User: A cysteine on a strand lies at the heart of this site on a probable chorismate pyruvate-lyase from Alteromonadaceae. What does a helical minibinder need there?

Target: MSFAGGFPVGLSVDWHAPNTISIPDAYLKNWLLDTGSLTERVQSLCHQFSLTLLGQQTITPHQNELSLLNRDAEQAFQVREVLLCGNNTPWVFARSVIPQQMVEAELANLGQQPLGKRLFNDARFVRSAFQLCKLCSSSMGYSKAQTLWGRRSLFTLNNQKMIVAEVFLPDAPVYDSRYHYEI

Starting binder: MKLTQEEVLEKLNELKIELVEAKTDKEKEKIVKEIKKFMKENKEFTSKFEKKYLDRLVKQVFK

Predicted structure:
């Protein structure tokens, strides 16, 4: 069972405010609503952290992403998709929707660097409240049937907004009871 | 009123979640029929990977 997707993988899901969707357990809620750096949390739980860049290109975002950004499809956006991997195993699928102007001004040359690390090391970025989603594991190419959970928020800098979304993949610590000792 | 690609994928995701979370074989069979009908009606936006993954999903939930 493994991630099997090529850029753009996409994230075609419905999004919900946290108080409108039933979260089945406290460990999942803790991960989904953690306002800290997800990259740092992942790094703390593995011996080897790595990032796989699936792609970063100018493409049209999903309509529910354009709606969240309060923008039409005619504005240029880069879509960036990565895997955050613990011990060579994909744990998080991350998708970001970034105005071209914001890429050029602030986020040029990210390459293999985790976007979350850049965002949390710069106090000028302001993050919004989270929205949550459910995703069938088959959408990420996994053969084992499982409901996955994801979240998204906005990061704002200089009146520009970007979306950062994360989906916890089947092997992520949030679904593994061996990691459930500090909740 | 024709669905967009994104609307097709969003609805398909919802139906797959319902299938994964269904408790009885009767519910699962109903949902599988609905997914197959929906994919047939929207073939232009569904890929062979979606069909292959549906077949795998079906085998697992009736286990």
């Amino acid at each position: 069972m493994s991630f099997a997707g090529g850029f753009p993988v996409g994230l075609s899901v419905d999004w919900h405010a946290p108080n409108t969707i039933s979260i089945p357990d406290a460990y999942l809620k803790n991960w989904l609503l953690d306002t800290g750096s997800l990259t740092e949390r992942v790094q703390s739980l593995c011996h080897q952290f790595s990032l796989t860049l699936l792609g970063q290109q100018t493409i049209t975002p999903h309509q529910n992403e354009l709606s969240l950004l309060n923008r039409d499809a005619e504005q240029a956006f880069q879509v960036r998709e990565v895997l955050l991997c613990g011990n060579n195993t994909p744990w998080v699928f991350a998708r970001s929707v970034i105005p071209q102007q914001m890429v050029e001004a602030e986020l040029a040359n990210l390459g293999q660097q985790p976007l979350g690390k850049r965002l949390f090391n710069d106090a000028r970025f302001v993050r919004s409240a989270f929205q949550l989603c459910k995703l069938c594991s088959s959408s990420m190419g996994y053969s084992k049937a499982q409901t996955l959970w994801g979240r998204r928020s906005l990061f704002t800098l200089n009146n520009q907004k970007m979306i950062v979304a994360e989906v916890f993949l089947p092997d992520a610590p949030v679904y593994d009871s061996r990691y459930h000792y500090e909740i | 009123m024709k669905l967009t690609q994104e609307e097709v994928l969003e609805k398909l995701n919802e139906l797959k979640i319902e299938l994964v979370e269904a408790k009885t074989d009767k519910e699962k069979e109903k949902i599988v029929k609905e997914i197959k009908k929906f994919m047939k009606e929207n073939k232009e936006f569904t890929s062979k990977f979606e069909k292959k993954y549906l077949d795998r999903l079906v085998k697992q939930v009736f286990k």

Reply: The structures and effects all come from computation, with none measured by experiment. Each mutant is compared with the parent sequence, meaning the best design so far.

User: Binder Glu21, on helix 1, forms a salt bridge with target Lys134 and a hydrogen bond with Thr147. Summarise what E21L does to binding.

Reply: Reduced binding is predicted, with no reliable pose. Leucine can make neither polar interaction, which probably explains the loss.

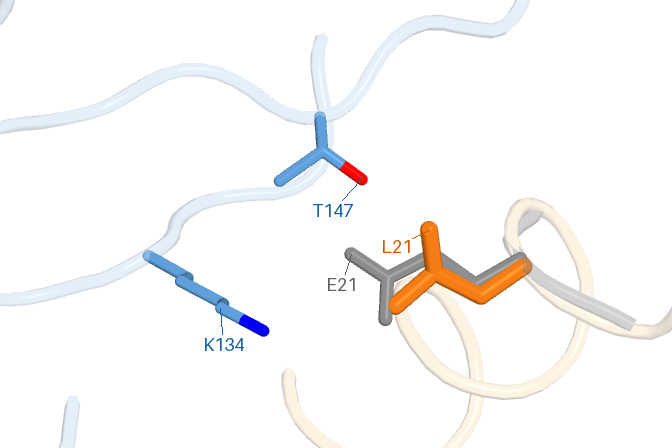
E21L is overlaid on the parent pose near target Lys134 and Thr147, with the old side chain gray, the new one orange and target residues blue. Throughout, dashed lines are the polar contacts of just the one model drawn; the text follows the consensus of the predictions, so the two can differ.

User: On helix 3, binder Gln60 hydrogen-bonds to the target backbone at Ser143 and Ala145 and rests against Lys144 and Ala145. Should Q60K keep, gain or lose binding?

Reply: It is expected to lose binding. Its placement is uncertain, but a positive charge beside target Lys144 may be unfavorable.

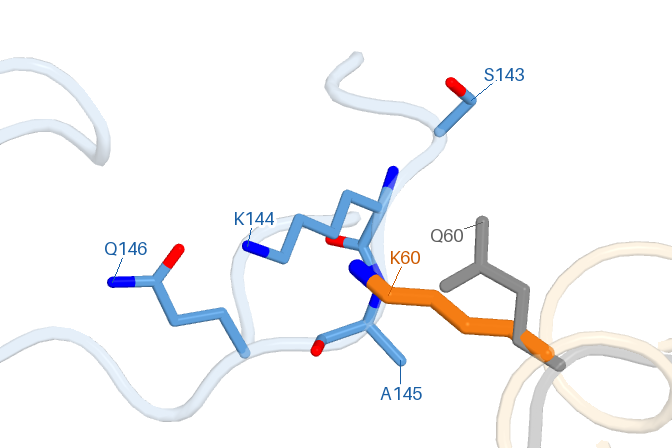
Q60K is overlaid on the parent pose beside target Ser143, Lys144 and Ala145.

User: Binder Ile17 lies against target Lys134, Leu135, Cys136 and Thr147, while binder Tyr53 meets target Ser138 and Gly141. Is binding increased, decreased or unchanged by I17K/Y53R?

Reply: Decreased, in the prediction, and no dependable complex emerges. Both replacements put charge into packing positions, so either could be responsible.

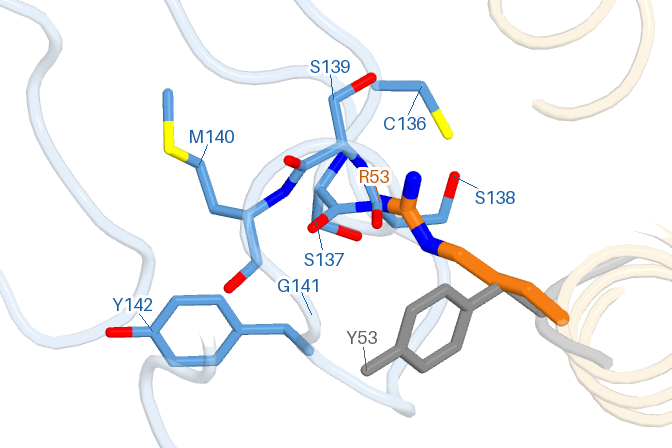
Y53R is superimposed on the parent pose along target Cys136 to Tyr142.

User: Binder Glu6 hydrogen-bonds to target His62 and the Gln63 backbone. Binder Glu10 touches target Ser12 and Val13 and hydrogen-bonds to Asn64, near the like-charged Asp14. Does E6K/E10D cost any binding?

Reply: Yes, predicted binding falls, and the pose is unresolved. Either reversing one charge or shortening the other side chain might disrupt these loop contacts.

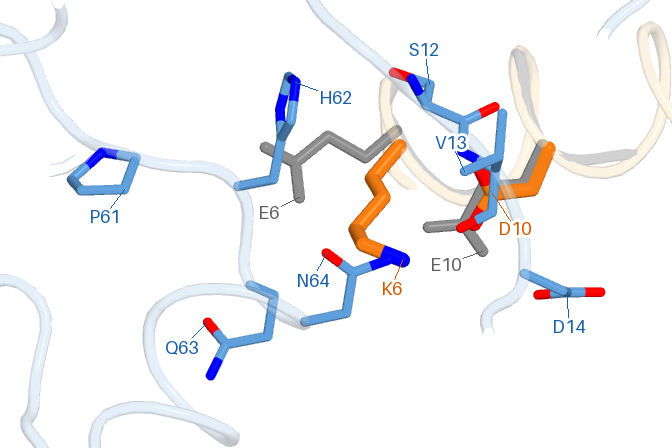
E6K/E10D is overlaid on the parent pose near target Asp14, His62 and Asn64.

User: Binder Asn13 hydrogen-bonds to the target backbone at Lys134 and Cys136 and touches Leu135. What is the consequence of N13Q?

Reply: Weaker computed binding, without a trustworthy pose. Glutamine keeps the amide but adds a methylene, probably overshooting a strand backbone that has little freedom to adjust.

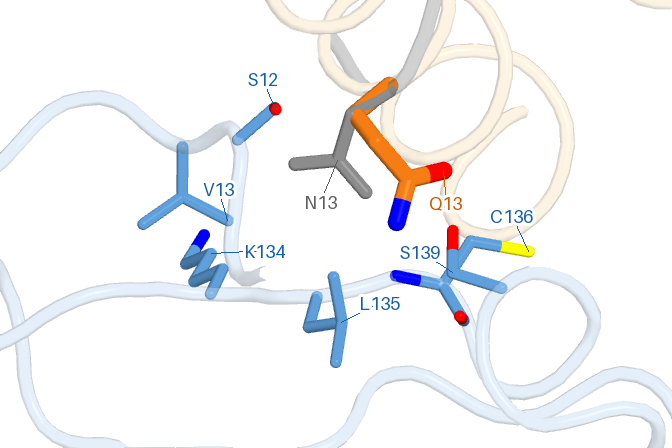
N13Q is set on the parent pose beside target Lys134, Leu135 and Cys136.

User: I17K/V20I changes binder Ile17, over the target's Cys136 strand, and binder Val20, against target Gln146. Is it likely to keep, gain or lose binding?

Reply: A loss is predicted, with no clear docking. Lysine at 17 recurs in a weaker mutant, making it a suspect, though it is not isolated.

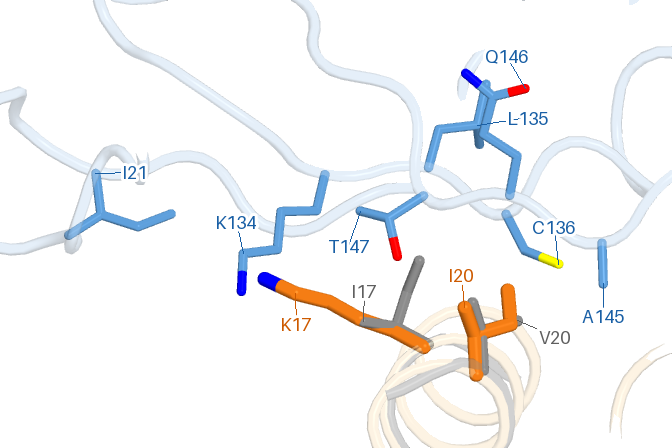
I17K/V20I is overlaid on the parent pose near target Cys136, Gln146 and Thr147.

User: How would you classify E6H/V20Q, which replaces the glutamate at target His62 and the valine at target Gln146?

Reply: As decreased in predicted binding. The geometry is uncertain, but removing the acid or making a packing residue polar could each hurt.

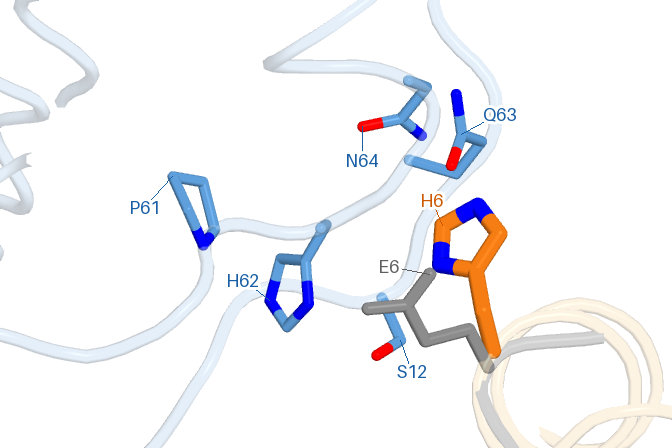
E6H is superimposed on the parent pose near target His62 and Gln63.

User: Binder Asn13 holds the target strand's backbone, while binder Arg56 only grazes target Ser143. Does N13D/R56Q cost anything?

Reply: No, modelled binding roughly holds, and the parent sequence stays. Asp13 keeps the target Leu135 contact and Cys136 backbone bond, trading the Lys134 bond for one to Ser139. Gln56 remains marginal. Aspartate may fit because it matches asparagine's length.

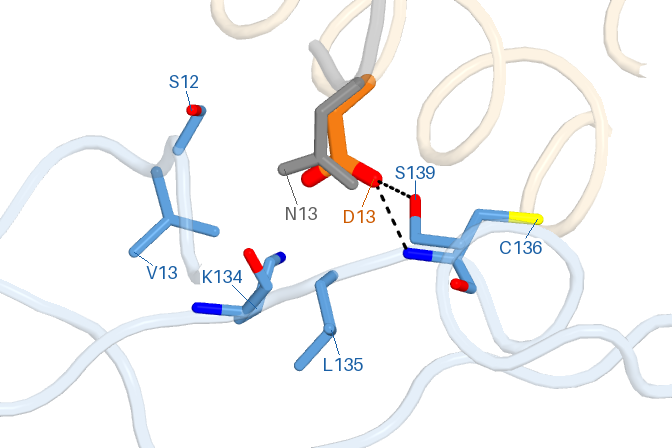
N13D is shown with target Lys134, Leu135, Cys136 and Ser139.

User: Summarise the effect of E6D/V20I, again replacing the glutamate at target His62 and Gln63 and the valine at target Gln146.

Reply: Greatly enhanced binding is predicted, and this becomes the parent sequence. Asp6 keeps glutamate's contacts, while Ile20 reaches target Cys136 and Ala145 as well as Gln146. Binder Tyr53 gains a hydrogen bond to the target Gly141 backbone, and binder Glu21 loses its bond to target Thr147. A shorter acid or fuller packing may seat the helix better, but this mutant cannot separate them.

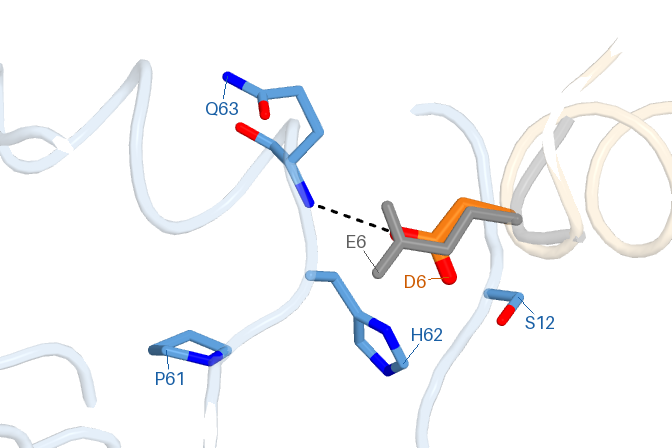
E6D is shown with target Pro61, His62 and Gln63.

User: Binder Ile17 nestles against the target's Lys134 to Cys136 stretch and Thr147. Would I17F keep, gain or lose binding?

Reply: It is expected to lose a great deal, and no convincing pose appears. The rigid ring is probably too bulky for this space.

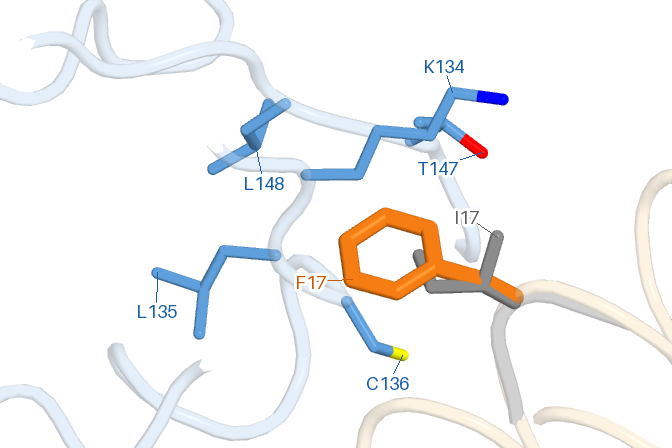
I17F is overlaid on the parent pose near target Lys134, Cys136 and Thr147.

User: Binder Glu21 still has its salt bridge to target Lys134. Classify the effect of E21Q.

Reply: Predicted binding is sharply decreased, with no settled pose. Glutamine has a similar shape but no charge, so this result and E21L both suggest that the salt bridge matters.

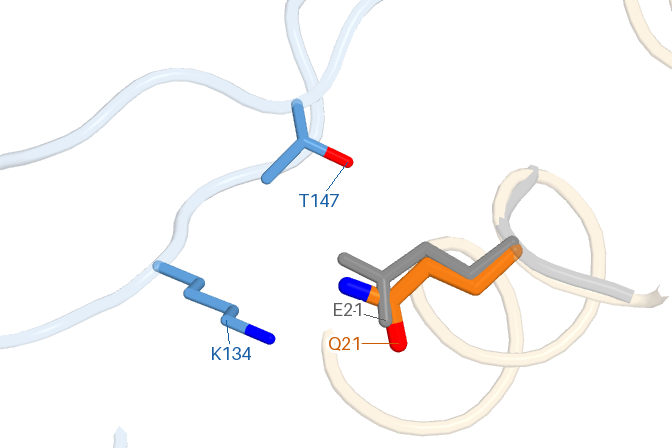
E21Q is set on the parent pose beside target Lys134 and Thr147.

User: Binder Leu57, on helix 3, touches target Ala145. Is there a cost to L57Y?

Reply: No, it gains predicted binding and joins the parent sequence. Tyr57 lies against target Cys136, Ser138, Ser143, Lys144 and Ala145, hydrogen-bonding to Ser137 and the backbone of Ser138, Tyr142 and Lys144. Binder Glu21 regains its bond to target Thr147, while binder Ile20 leaves target Cys136. The ring seems to fill space that leucine leaves open, bringing a hydroxyl to the loop's polar groups.

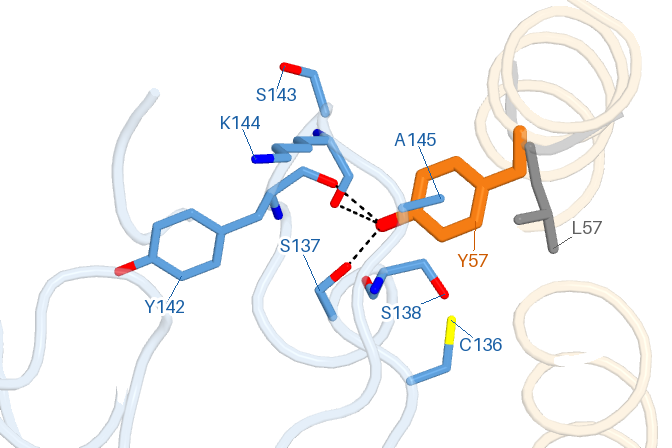
L57Y is shown with target Ser137, Ser138, Tyr142 and Lys144.

User: Binder Asn13 and Ile17 both contact target Lys134, Leu135 and Cys136. What is the consequence of N13W/I17D?

Reply: Much weaker computed binding, with no credible docking. Tryptophan may crowd the strand, and aspartate would put charge on a packing surface. Their shares of the loss are unknown.

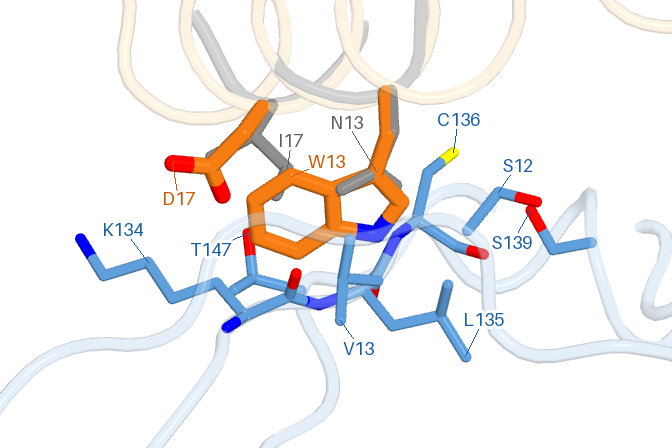
N13W/I17D is overlaid on the parent pose along target Lys134 to Cys136.

User: Binder Asp6 hydrogen-bonds to target His62 and the Gln63 backbone. Should the reversion D6E keep, gain or lose binding?

Reply: A large loss is predicted, leaving the pose undefined. This isolates a preference for aspartate in the current parent sequence. Contacts alone do not explain it, since glutamate makes the same ones in the starting design.

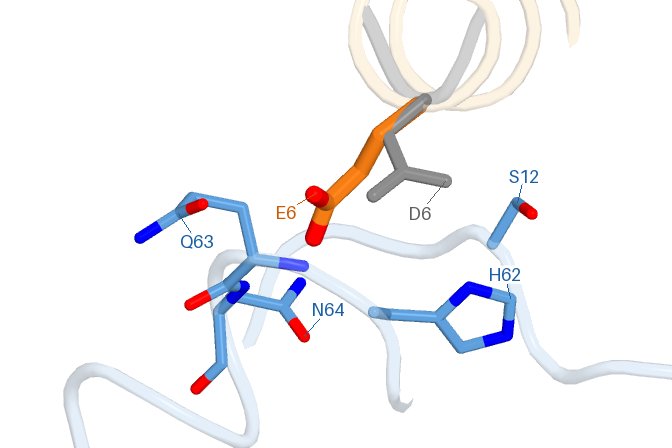
D6E is superimposed on the parent pose near target His62, Gln63 and Asn64.

User: Binder Ile20 touches target Ala145 and Gln146, and binder Gln60 bonds to the target backbone at Ser143 and Ala145. Is binding increased, decreased or unchanged by I20V/Q60Y?

Reply: About unchanged in the prediction, so neither replacement is kept. Val20 touches the same residues, while Tyr60 makes no lasting target contact. Binder Lys16 gains a bond to target Ser139, binder Tyr53 trades target Gly141 for Ala145, and binder Tyr57 leaves target Cys136. Ile20 and Gln60 both look dispensable here, although compensation is possible.

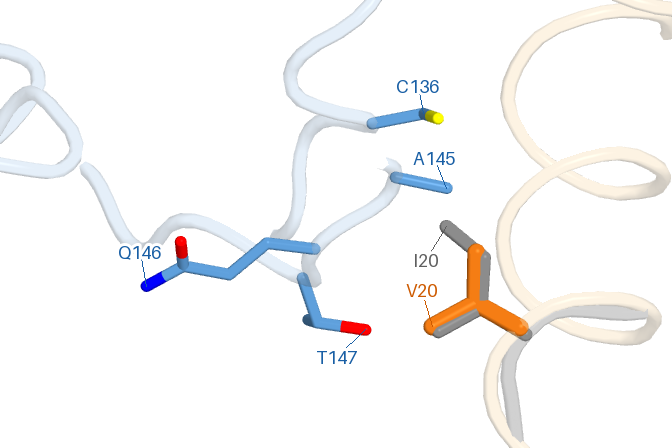
I20V is shown with target Cys136, Ala145, Gln146 and Thr147.

User: Which design is best overall?

Reply: E6D/V20I/L57Y, which is predicted to bind far better than the start, with moderate confidence in its interface.

Its sequence is: MKLTQDEVLEKLNELKIELIEAKTDKEKEKIVKEIKKFMKENKEFTSKFEKKYLDRYVKQVFK

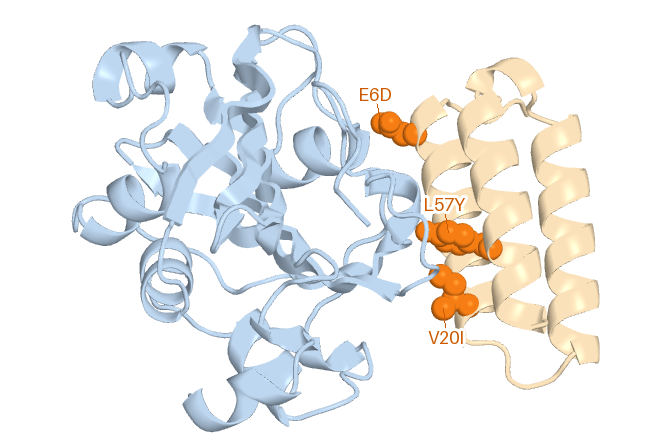
The whole complex shows the target in pale blue and the binder in pale orange, with the E6D/V20I/L57Y side chains as orange spheres.

User: What does this target want from a binder?

Reply: On helix 1, the predictions favor a short acid at 6 for target His62, an asparagine-sized polar residue at 13 for the strand backbone, isoleucine at 17 for packing, and a negative charge at 21 for target Lys134. Either isoleucine or valine appears to serve at 20. On helix 3, they favor tyrosine at 57, combining packing with backbone hydrogen bonds, alongside the retained Tyr53.

They disfavor lengthening 6 or 13, neutralising 21, phenylalanine at 17 and lysine at 60. Charge at 17 also looks unfavorable, though that evidence comes only from paired replacements.